# Annotated edits to a minibinder for a GatB/YqeY domain-containing protein

The target is a GatB/YqeY domain-containing protein from Candidatus Magasanikbacteria.

Target sequence: MSIPETLASDREAARKAHDEKKLSILQLALSALKNEQIALGRDLSTEEAQAVLRRQVKQLQDALADFRSGGRDDLAAAAEGEIAILETYLPEPLSDEELEAIARRVIAAAGASSPGDVGRVMGSVIKEVKGQADGGRVRAIVSRLLAGGQA

Starting binder sequence: SREERVKEVERNLRRFTRQFEPVIYEEEGADDEALERLSRLYFRYRGLAYRLIRRLARSGDPEGRDVDEGEFEELRRLARLLEPEFARFR

Modelled complex:
Amino acid sequence: MSIPETLASDREAARKAHDEKKLSILQLALSALKNEQIALGRDLSTEEAQAVLRRQVKQLQDALADFRSGGRDDLAAAAEGEIAILETYLPEPLSDEELEAIARRVIAAAGASSPGDVGRVMGSVIKEVKGQADGGRVRAIVSRLLAGGQA
Amino acid sequence: SREERVKEVERNLRRFTRQFEPVIYEEEGADDEALERLSRLYFRYRGLAYRLIRRLARSGDPEGRDVDEGEFEELRRLARLLEPEFARFR
């Protein structure tokens, strides 16, 4: 089943379970996918649908930090609930070991060997992680590997 | 004032959120395109409202004195579009 089909099925299950918050979250996710489909003029690939949901999760994660610092616990709780539901439709984040393996492979392929090479390899590593690790985490691992000289 | 406009955005966000959840839950045989339009507009409104609220939290400017007028105008425009869409579901 495609991601839109899975979301639609789970939306109906939430309706039967009388789970109003989950129902509304899934409806909004389906609308986000539809907006992207309209913008592209075609059906979404699995990767494209995941990117839509991941973008929504990232926006909520960034908002959550600001909501907490601004004393908006009501909005923070809403964002937490939505993130939790949306993440069930996304691949697990890469483990540190998995991310490190990708970074080592890209560093070796690029011939990178020193901290000055971080910028050279970041784009390729980010492309290979396909959104399963954020850029800050990627940079931290790449910088650590290049600083060690044993990448 | 800018403070009053921020309060208006917050009231609308709360109101539209309260209206959205039961409409989605109790929808039966409703026009699927009307529901999709409502969902799309609500999502856009919430996104802009969240962006405004986040900026206020980061800047320490709860009155919105540094907020761009274009942001308030777009939020007001979306609110005007949302009213009749909610009315279709009574």
């Amino acid at each position: 089943m495609s991601i839109p089909e899975t979301l639609a099925s789970d939306r109906e299950a939430a309706r039967k379970a009388h789970d109003e918050k989950k129902l509304s979250i899934l409806q909004l996710a389906l609308s986000a996918l539809k907006n992207e489909q309209i913008a592209l003029g075609r059906d979404l690939s699995t990767e494209e649908a995941q990117a839509v949901l991941r973008r929504q999760v990232k926006q909520l994660q960034d908002a959550l930090a600001d909501f907490r610092s601004g004393g908006r616990d009501d909005l923070a709780a809403a964002a937490e609930g939505e993130i939790a539901i949306l993440e069930t439709y996304l691949p697990e984040p890469l483990s540190d070991e998995e991310l490190e393996a990708i970074a080592r492979r890209v560093i070796a392929a690029a011939g990178a060997s020193s901290p000055g090479d971080v910028g050279r390899v970041m784009g390729s590593v980010i492309k290979e992680v396909k959104g399963q690790a954020d850029g800050g985490r990627v940079r931290a691992i790449v910088s650590r590997l290049l600083a060690g000289g044993q990448a | 004032s800018r403070e009053e406009r921020v309060k208006e955005v917050e009231r609308n966000l709360r109101r539209f959120t309260r209206q959205f959840e039961p409409v989605i839950y109790e929808e039966e045989g409703a026009d699927d395109e009307a529901l999709e339009r409502l969902s799309r507009l609500y999502f856009r409104y919430r996104g802009l409202a969240y962006r405004l609220i986040r900026r206020l939290a980061r800047s320490g400017d709860p009155e919105g004195r540094d907020v761009d007028e274009g942001e308030f105008e777009e939020l007001r425009r979306l609110a005007r579009l949302l009213e009749p869409e909610f009315a279709r579901f009574r």

Everything said here about structure and binding comes from computed models, not from laboratory measurement.

1. The first mutant carried two edits, S39F and R58N. Our calculations indicated that the pair strongly disfavored complex formation with the target. Both positions lie on the binder's helix 2. In the starting design, S39 hydrogen-bonded to the target's Q27, while R58 lay against the target's D66 and formed a salt bridge with it. The mutant could not be placed reliably on the target, so its new contacts are unknown. Phenylalanine is much bulkier than serine, and crowding near Q27 is one possible reason, though the two edits cannot be separated.

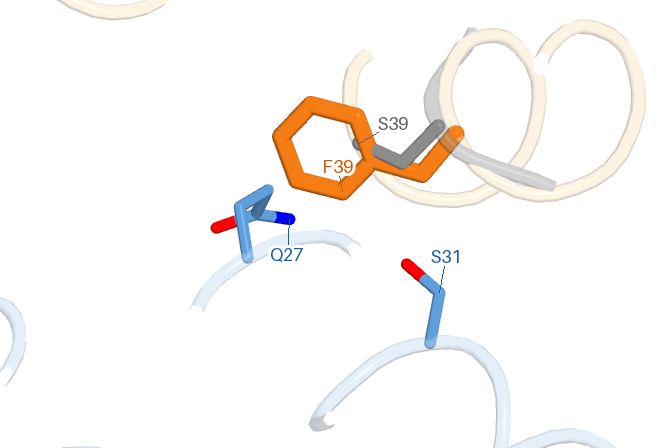
S39F, with the old side chain in gray, the new one in orange and target residues Q27 and S31 in blue; the variant is laid onto the earlier design's pose. In every panel, a dashed line is a polar contact in that particular model; the text counts only contacts that most of the models share.

2. The next mutant combined S39D, Y42D, Y50W and A57P, all on helix 2. Relative to the working design, still the starting one, these edits were predicted to make the binder a much poorer one. Before the change, S39 hydrogen-bonded to the target's Q27, Y42 covered L28, Y50 rested on F67 and L75, and A57 only grazed D66, S69 and G70. Again the model gave no dependable placement, so what replaced those contacts cannot be read. Proline tends to disrupt a helix, so A57P may have disturbed the surface that the other residues share, but four edits at once leave the blame unassigned.

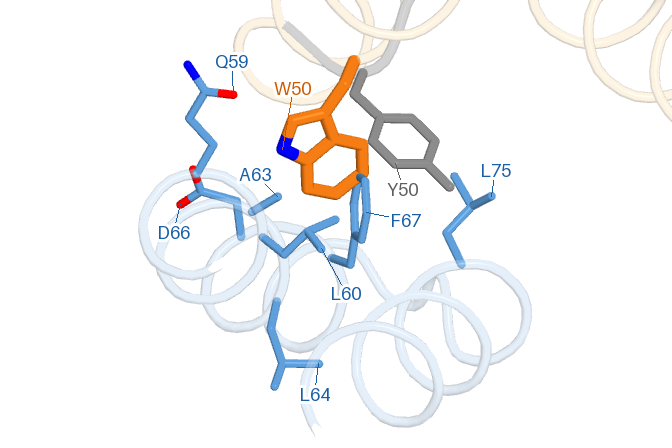
Y50W, laid onto the earlier design's pose, with target residues Q59, L60, A63, L64, D66, F67 and L75.

3. The next mutant paired R40Q with R58H, again on helix 2. Were the working design to take on both, the expected result would be essentially no change in binding. R40 had lain against the target's N35; Q40 kept that contact and added a hydrogen bond from its side chain to the backbone of S31. At position 58, the salt bridge with D66 gave way to a hydrogen bond from histidine to the same residue. Elsewhere, the binder's R14 gained a salt bridge with D74 and contact with L75, while Y50 and I53 lost their contact with L75. The even result may reflect polar partners being kept at both edited positions.

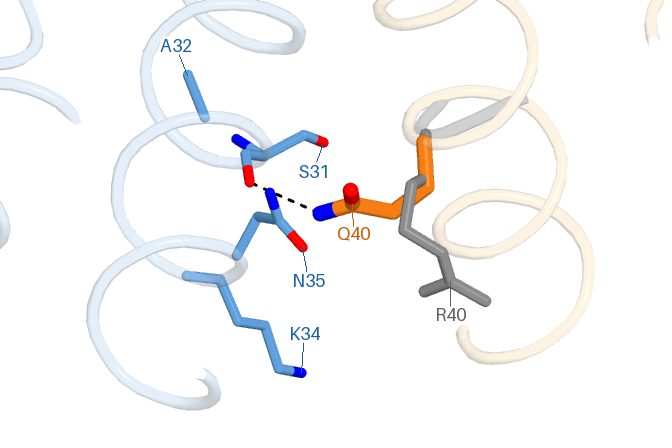
R40Q, with target residues S31, A32, K34 and N35.

4. This mutant brought together Y25R on helix 1 and L35Y, I53H and R58W on helix 2. Its predicted affinity, set against the working design, came out far behind. Y25 had nestled among the target's H18, E20 and L23, with a side-chain hydrogen bond to H18 and a backbone hydrogen bond to R15. I53 had covered F67 and L75, R58 had paired with D66, and L35 had made only slight contact with Q27. No trustworthy pose emerged, so the new contacts are unknown. Y25R and I53H both put a more polar side chain where a largely hydrophobic one had met the target, which may have contributed.

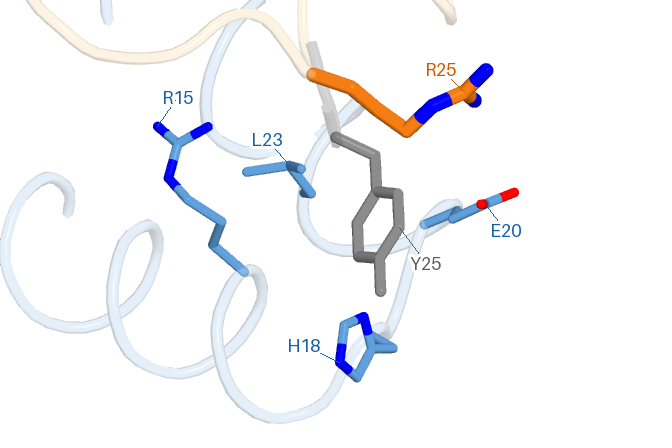
Y25R, laid onto the earlier design's pose, with target residues R15, H18, E20 and L23.

5. The next mutant held E27Q, near the end of helix 1, and S39V on helix 2. Our calculations indicated that the pair was about neutral toward complex formation with the target. Residue 27 touched the target's R15 only lightly, before and after. V39 gave up the hydrogen bond to Q27 but lay against Q27, L28 and S31 instead. Valine is small and hydrophobic, so its contact with L28 and its neighbors may have made up for the lost hydrogen bond. Contacts also shifted elsewhere: the binder's L13 reached L75, which Y50 and I53 no longer touched, and R40 lost N35.

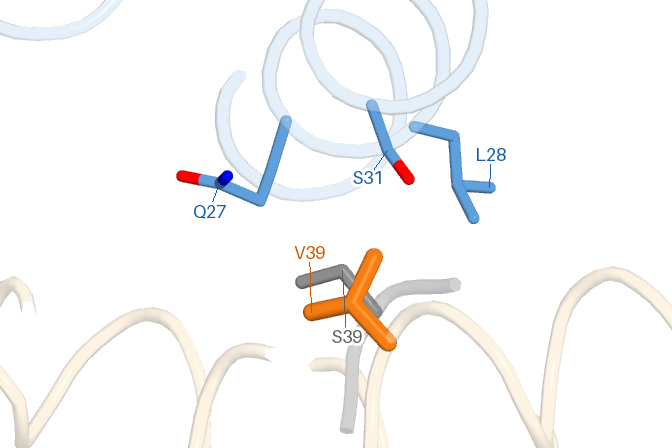
S39V, with target residues Q27, L28 and S31.

6. This mutant carried E8Q and E27A on helix 1, with F43L and R46K on helix 2. Relative to the working design, it was predicted to be a better binder of the target, so all four edits were carried forward. Position 8 had no steady contact with the target before or after, and position 27 still only brushed R15. F43 had covered L28, A32 and Q56; L43 kept L28 and A32 but let go of Q56. K46 preserved the salt bridge that R46 had made with E82, as expected when one positive charge replaces another. Y50, itself unedited, moved from L75 to L60. These modest changes do not explain the gain, and no single edit can be credited with it.

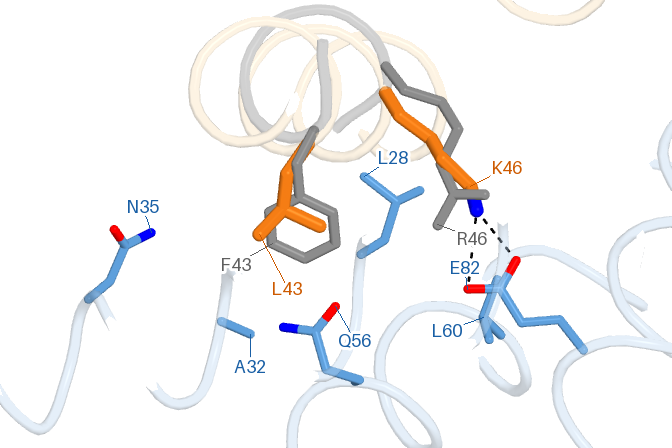
F43L and R46K, with target residues L28, A32, N35, Q56, L60 and E82.

7. The next mutant added P22R on helix 1 and R54Q on helix 2. Were the working design to take on both, the predicted result would be an improvement in binding, and both were carried forward. P22 had lightly touched the target's E20, whereas R22 made no steady contact. R54 had lain against D62 and formed a salt bridge with D66. Q54 exchanged these for contact with A63, D66 and F67, plus a hydrogen bond to D66. Glutamine is uncharged yet polar, which may suit a spot where an acid sits beside hydrophobic residues. The contribution of P22R was not isolated.

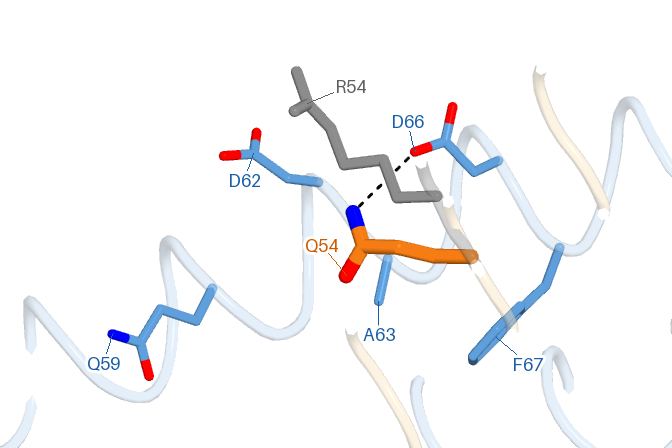
R54Q, with target residues Q59, D62, A63, D66 and F67.

8. This mutant combined E21G and Y25N on helix 1 with Q54N and A57D on helix 2. Its predicted affinity, set against the working design, came out behind. E21 had formed a salt bridge with the target's K21, despite lying close to the like-charged E20; glycine touched nothing steadily. N25 kept E20 but lost H18 and L23. N54 still met D66 and F67, but without A63 or the hydrogen bond to D66. A57 had skimmed several residues around D66 and F67, and D57 had no steady contact. New contacts from R14 to D74 and from E36 to S31 did not rescue the mutant. A likely factor is that smaller side chains at 21, 25 and 54 covered less of the target, though their shares are unknown.

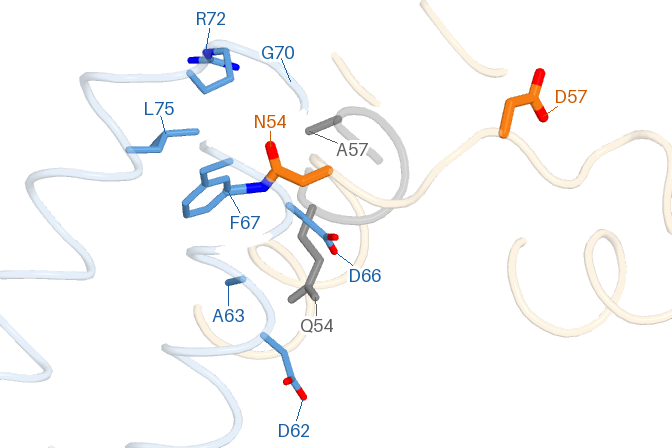
Q54N and A57D, with target residues D62, A63, D66, F67, G70, R72 and L75.

9. The next mutant held E21W on helix 1 and L35A, R40S and R58V on helix 2. Our calculations indicated that together they disfavored complex formation with the target. W21 lost the salt bridge with K21 but gained broad contact with E20, K21 and S24, including a hydrogen bond to S24. A35 brushed Q27 much as L35 had. S40 made only slight contact with S31 and N35, where R40 had rested firmly on N35. V58 still lay against D66, but valine has no charge with which to pair with that acid, which may have counted against the mutant. Since the edits came together, the tryptophan cannot be judged alone.

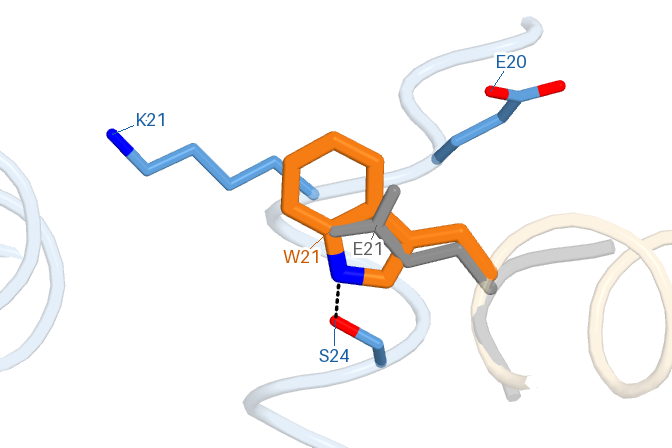
E21W, with target residues E20, K21 and S24.

10. This mutant paired Y25F on helix 1 with S39T on helix 2. Relative to the working design, it was predicted to be a roughly equivalent binder of the target. F25 lost the hydrogen bond to H18 but kept its place against H18, E20 and L23. T39 retained the hydrogen bond to Q27 and added contact with Q27 and L28. Nearby, the binder's E36 gained a salt bridge with K34, while Q54 lost its contact with F67. The aromatic ring at 25 may matter more than the hydroxyl group, since the ring's contacts survived.

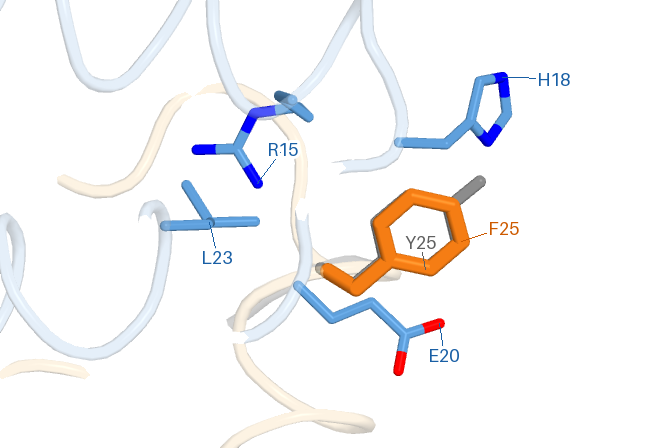
Y25F, with target residues R15, H18, E20 and L23.

11. The next mutant carried E28Y, in the loop between the helices, and R40M on helix 2. Were the working design to take on both, the expected result would be about no change in binding. E28 had no steady contact, whereas Y28 lay across the target's R11, E12, R15 and L23 and hydrogen-bonded to E12. M40 kept N35 and added K34. Against these gains, I24 lost its backbone hydrogen bond to R15 and L43 lost S31. The contacts do not settle why so much new surface brought no predicted benefit.

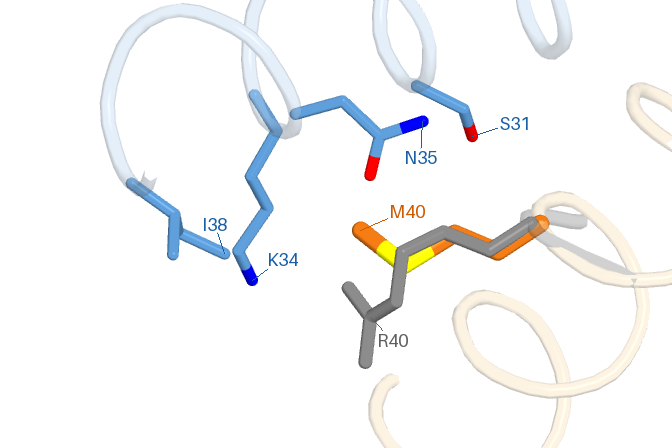
R40M, with target residues S31, K34, N35 and I38.

12. This mutant placed S39N and R40D side by side on helix 2. Its predicted affinity, set against the working design, came out behind. N39 lay against the target's Q27 but lost the hydrogen bond S39 had made to it. D40 exchanged R40's contact with N35 for a hydrogen bond to the same residue. E36 gained a salt bridge with K34, and Q54 lost F67. The contacts do not account for the result: S39V had also given up the Q27 hydrogen bond, without a clear predicted cost.

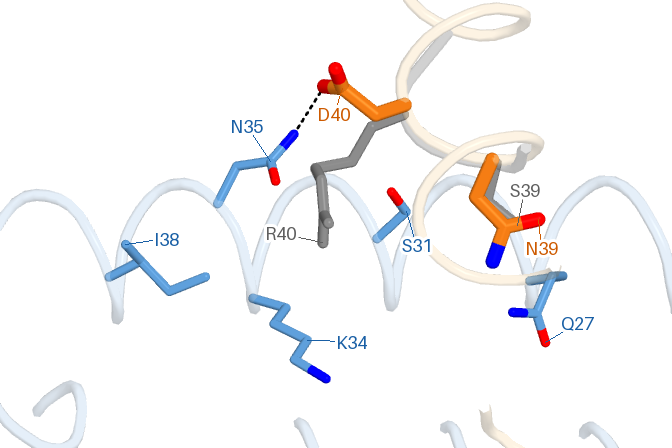
S39N and R40D, with target residues Q27, S31, K34, N35 and I38.

13. The next mutant joined F20I on helix 1 to Q54M on helix 2. Our calculations indicated that the pair strongly disfavored complex formation with the target. F20 had covered S24, Q27 and L28; I20 made only faint contact with L28. M54 touched D62, A63 and D66 but lost F67 and the hydrogen bond to D66. The binder's I24 picked up S24 and L28, while S39 lost its hydrogen bond to Q27. Isoleucine is smaller than phenylalanine and lacks its ring, so poorer cover over L28 may be part of the cause, but Q54M was not tested separately.

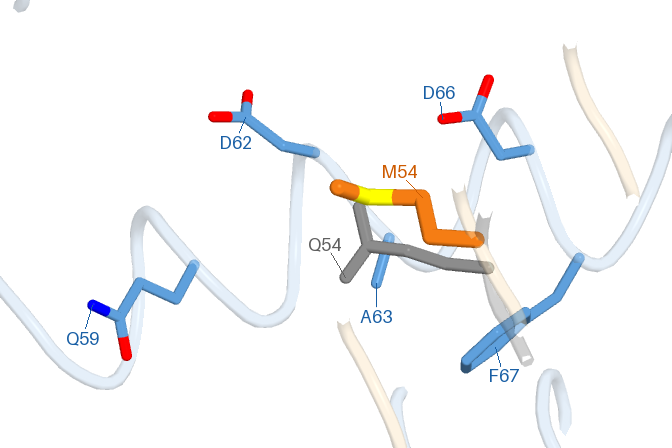
Q54M, with target residues Q59, D62, A63, D66 and F67.

14. This mutant made two conservative edits on helix 2, L43M and R58K. Relative to the working design, it was predicted to be about an equal binder of the target. M43 kept S31 and A32 but lost L28. K58 stayed against D66, although the salt bridge was no longer seen. Both edits preserved the general character of the side chain, one hydrophobic and the other positively charged, which may be why little changed.

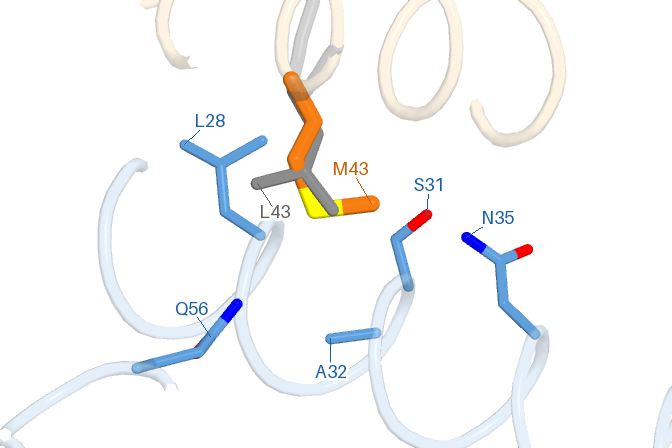
L43M, with target residues L28, S31, A32, N35 and Q56.

15. The next mutant combined E28A in the loop with L43A on helix 2. Were the working design to take on both, the predicted result would be roughly no change in binding. A28 made slight contact with the target's R15, where E28 had made none that lasted. A43 retained only a faint touch on L28, losing S31 and A32. F20 and Y42 also cover L28 in the working design, which may be why trimming position 43 appeared to cost little.

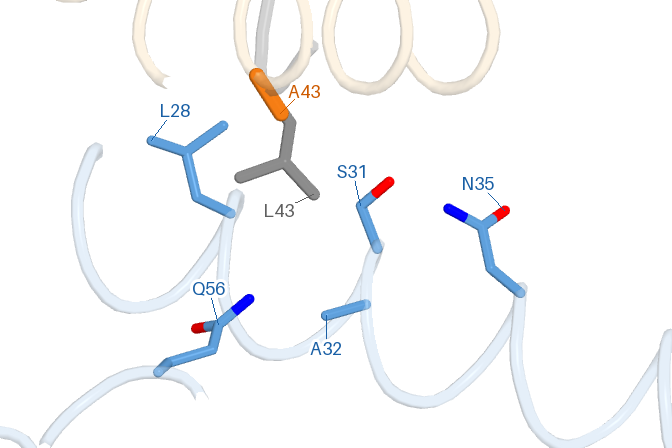
L43A, with target residues L28, S31, A32, N35 and Q56.

16. This mutant paired Y25W on helix 1 with Y42M on helix 2. Its predicted affinity, set against the working design, came out about even. W25 lost the hydrogen bond to H18 but kept H18, E20 and L23, and added contact with R15 along with a backbone hydrogen bond to it. M42 still covered L28. Both replacements remained large and mostly hydrophobic, which may explain why they were tolerated.

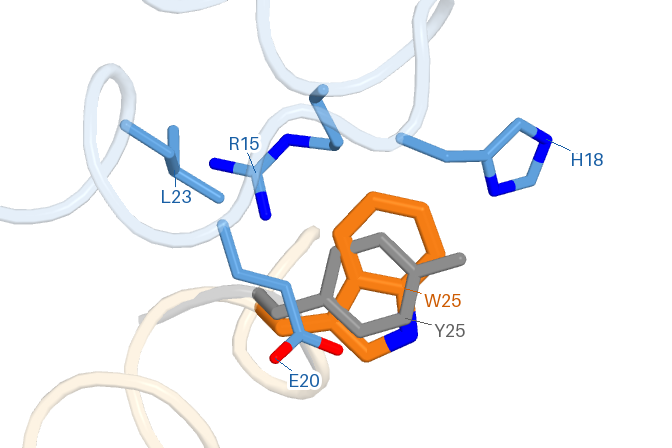
Y25W, with target residues R15, H18, E20 and L23.

The best design overall was therefore the one that joined E8Q, E27A, F43L and R46K with P22R and R54Q. It was predicted to bind far better than the starting design.

Final binder sequence: SREERVKQVERNLRRFTRQFERVIYEAEGADDEALERLSRLYLRYKGLAYRLIQRLARSGDPEGRDVDEGEFEELRRLARLLEPEFARFR

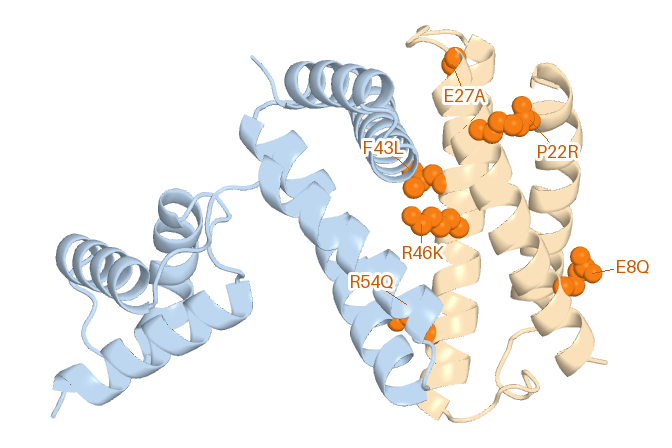
The whole final complex, with the target in pale blue, the binder in pale orange and the side chains that differ from the start as orange spheres.

For this target, the predictions favor a binder with hydrophobic cover in the middle and well-matched polar groups around it. On helix 1, position 25 wants a large aromatic side chain against H18, E20 and L23: tyrosine, phenylalanine and tryptophan came out about even, while the mutants with arginine or asparagine fell behind. Phenylalanine at 20 appears valuable over S24, Q27 and L28, though its one replacement was tested alongside another edit.

On helix 2, position 42 accepts tyrosine or methionine over L28, and position 43 tolerates leucine, methionine or even alanine. Y50 and I53 face F67 and L75 and are best left hydrophobic, although their edits were never isolated. Position 54 favors glutamine, long enough to reach A63 and F67 and polar enough to hydrogen-bond to D66; the asparagine and methionine mutants both did worse, each in company. Position 58 should keep a partner for D66: arginine, lysine and histidine held up, while mutants with asparagine, valine or tryptophan did not. A positive charge at 46 suits E82.

Position 39 is best kept small, with serine, threonine and valine all acceptable. Position 40 tolerates arginine, glutamine or methionine, while serine and aspartate appeared only in weaker mutants. The main things to avoid are proline within helix 2, polar replacements at the hydrophobic contacts, and the assumption that more contact always helps: the tyrosine at 28 touched much more of the target with no predicted gain.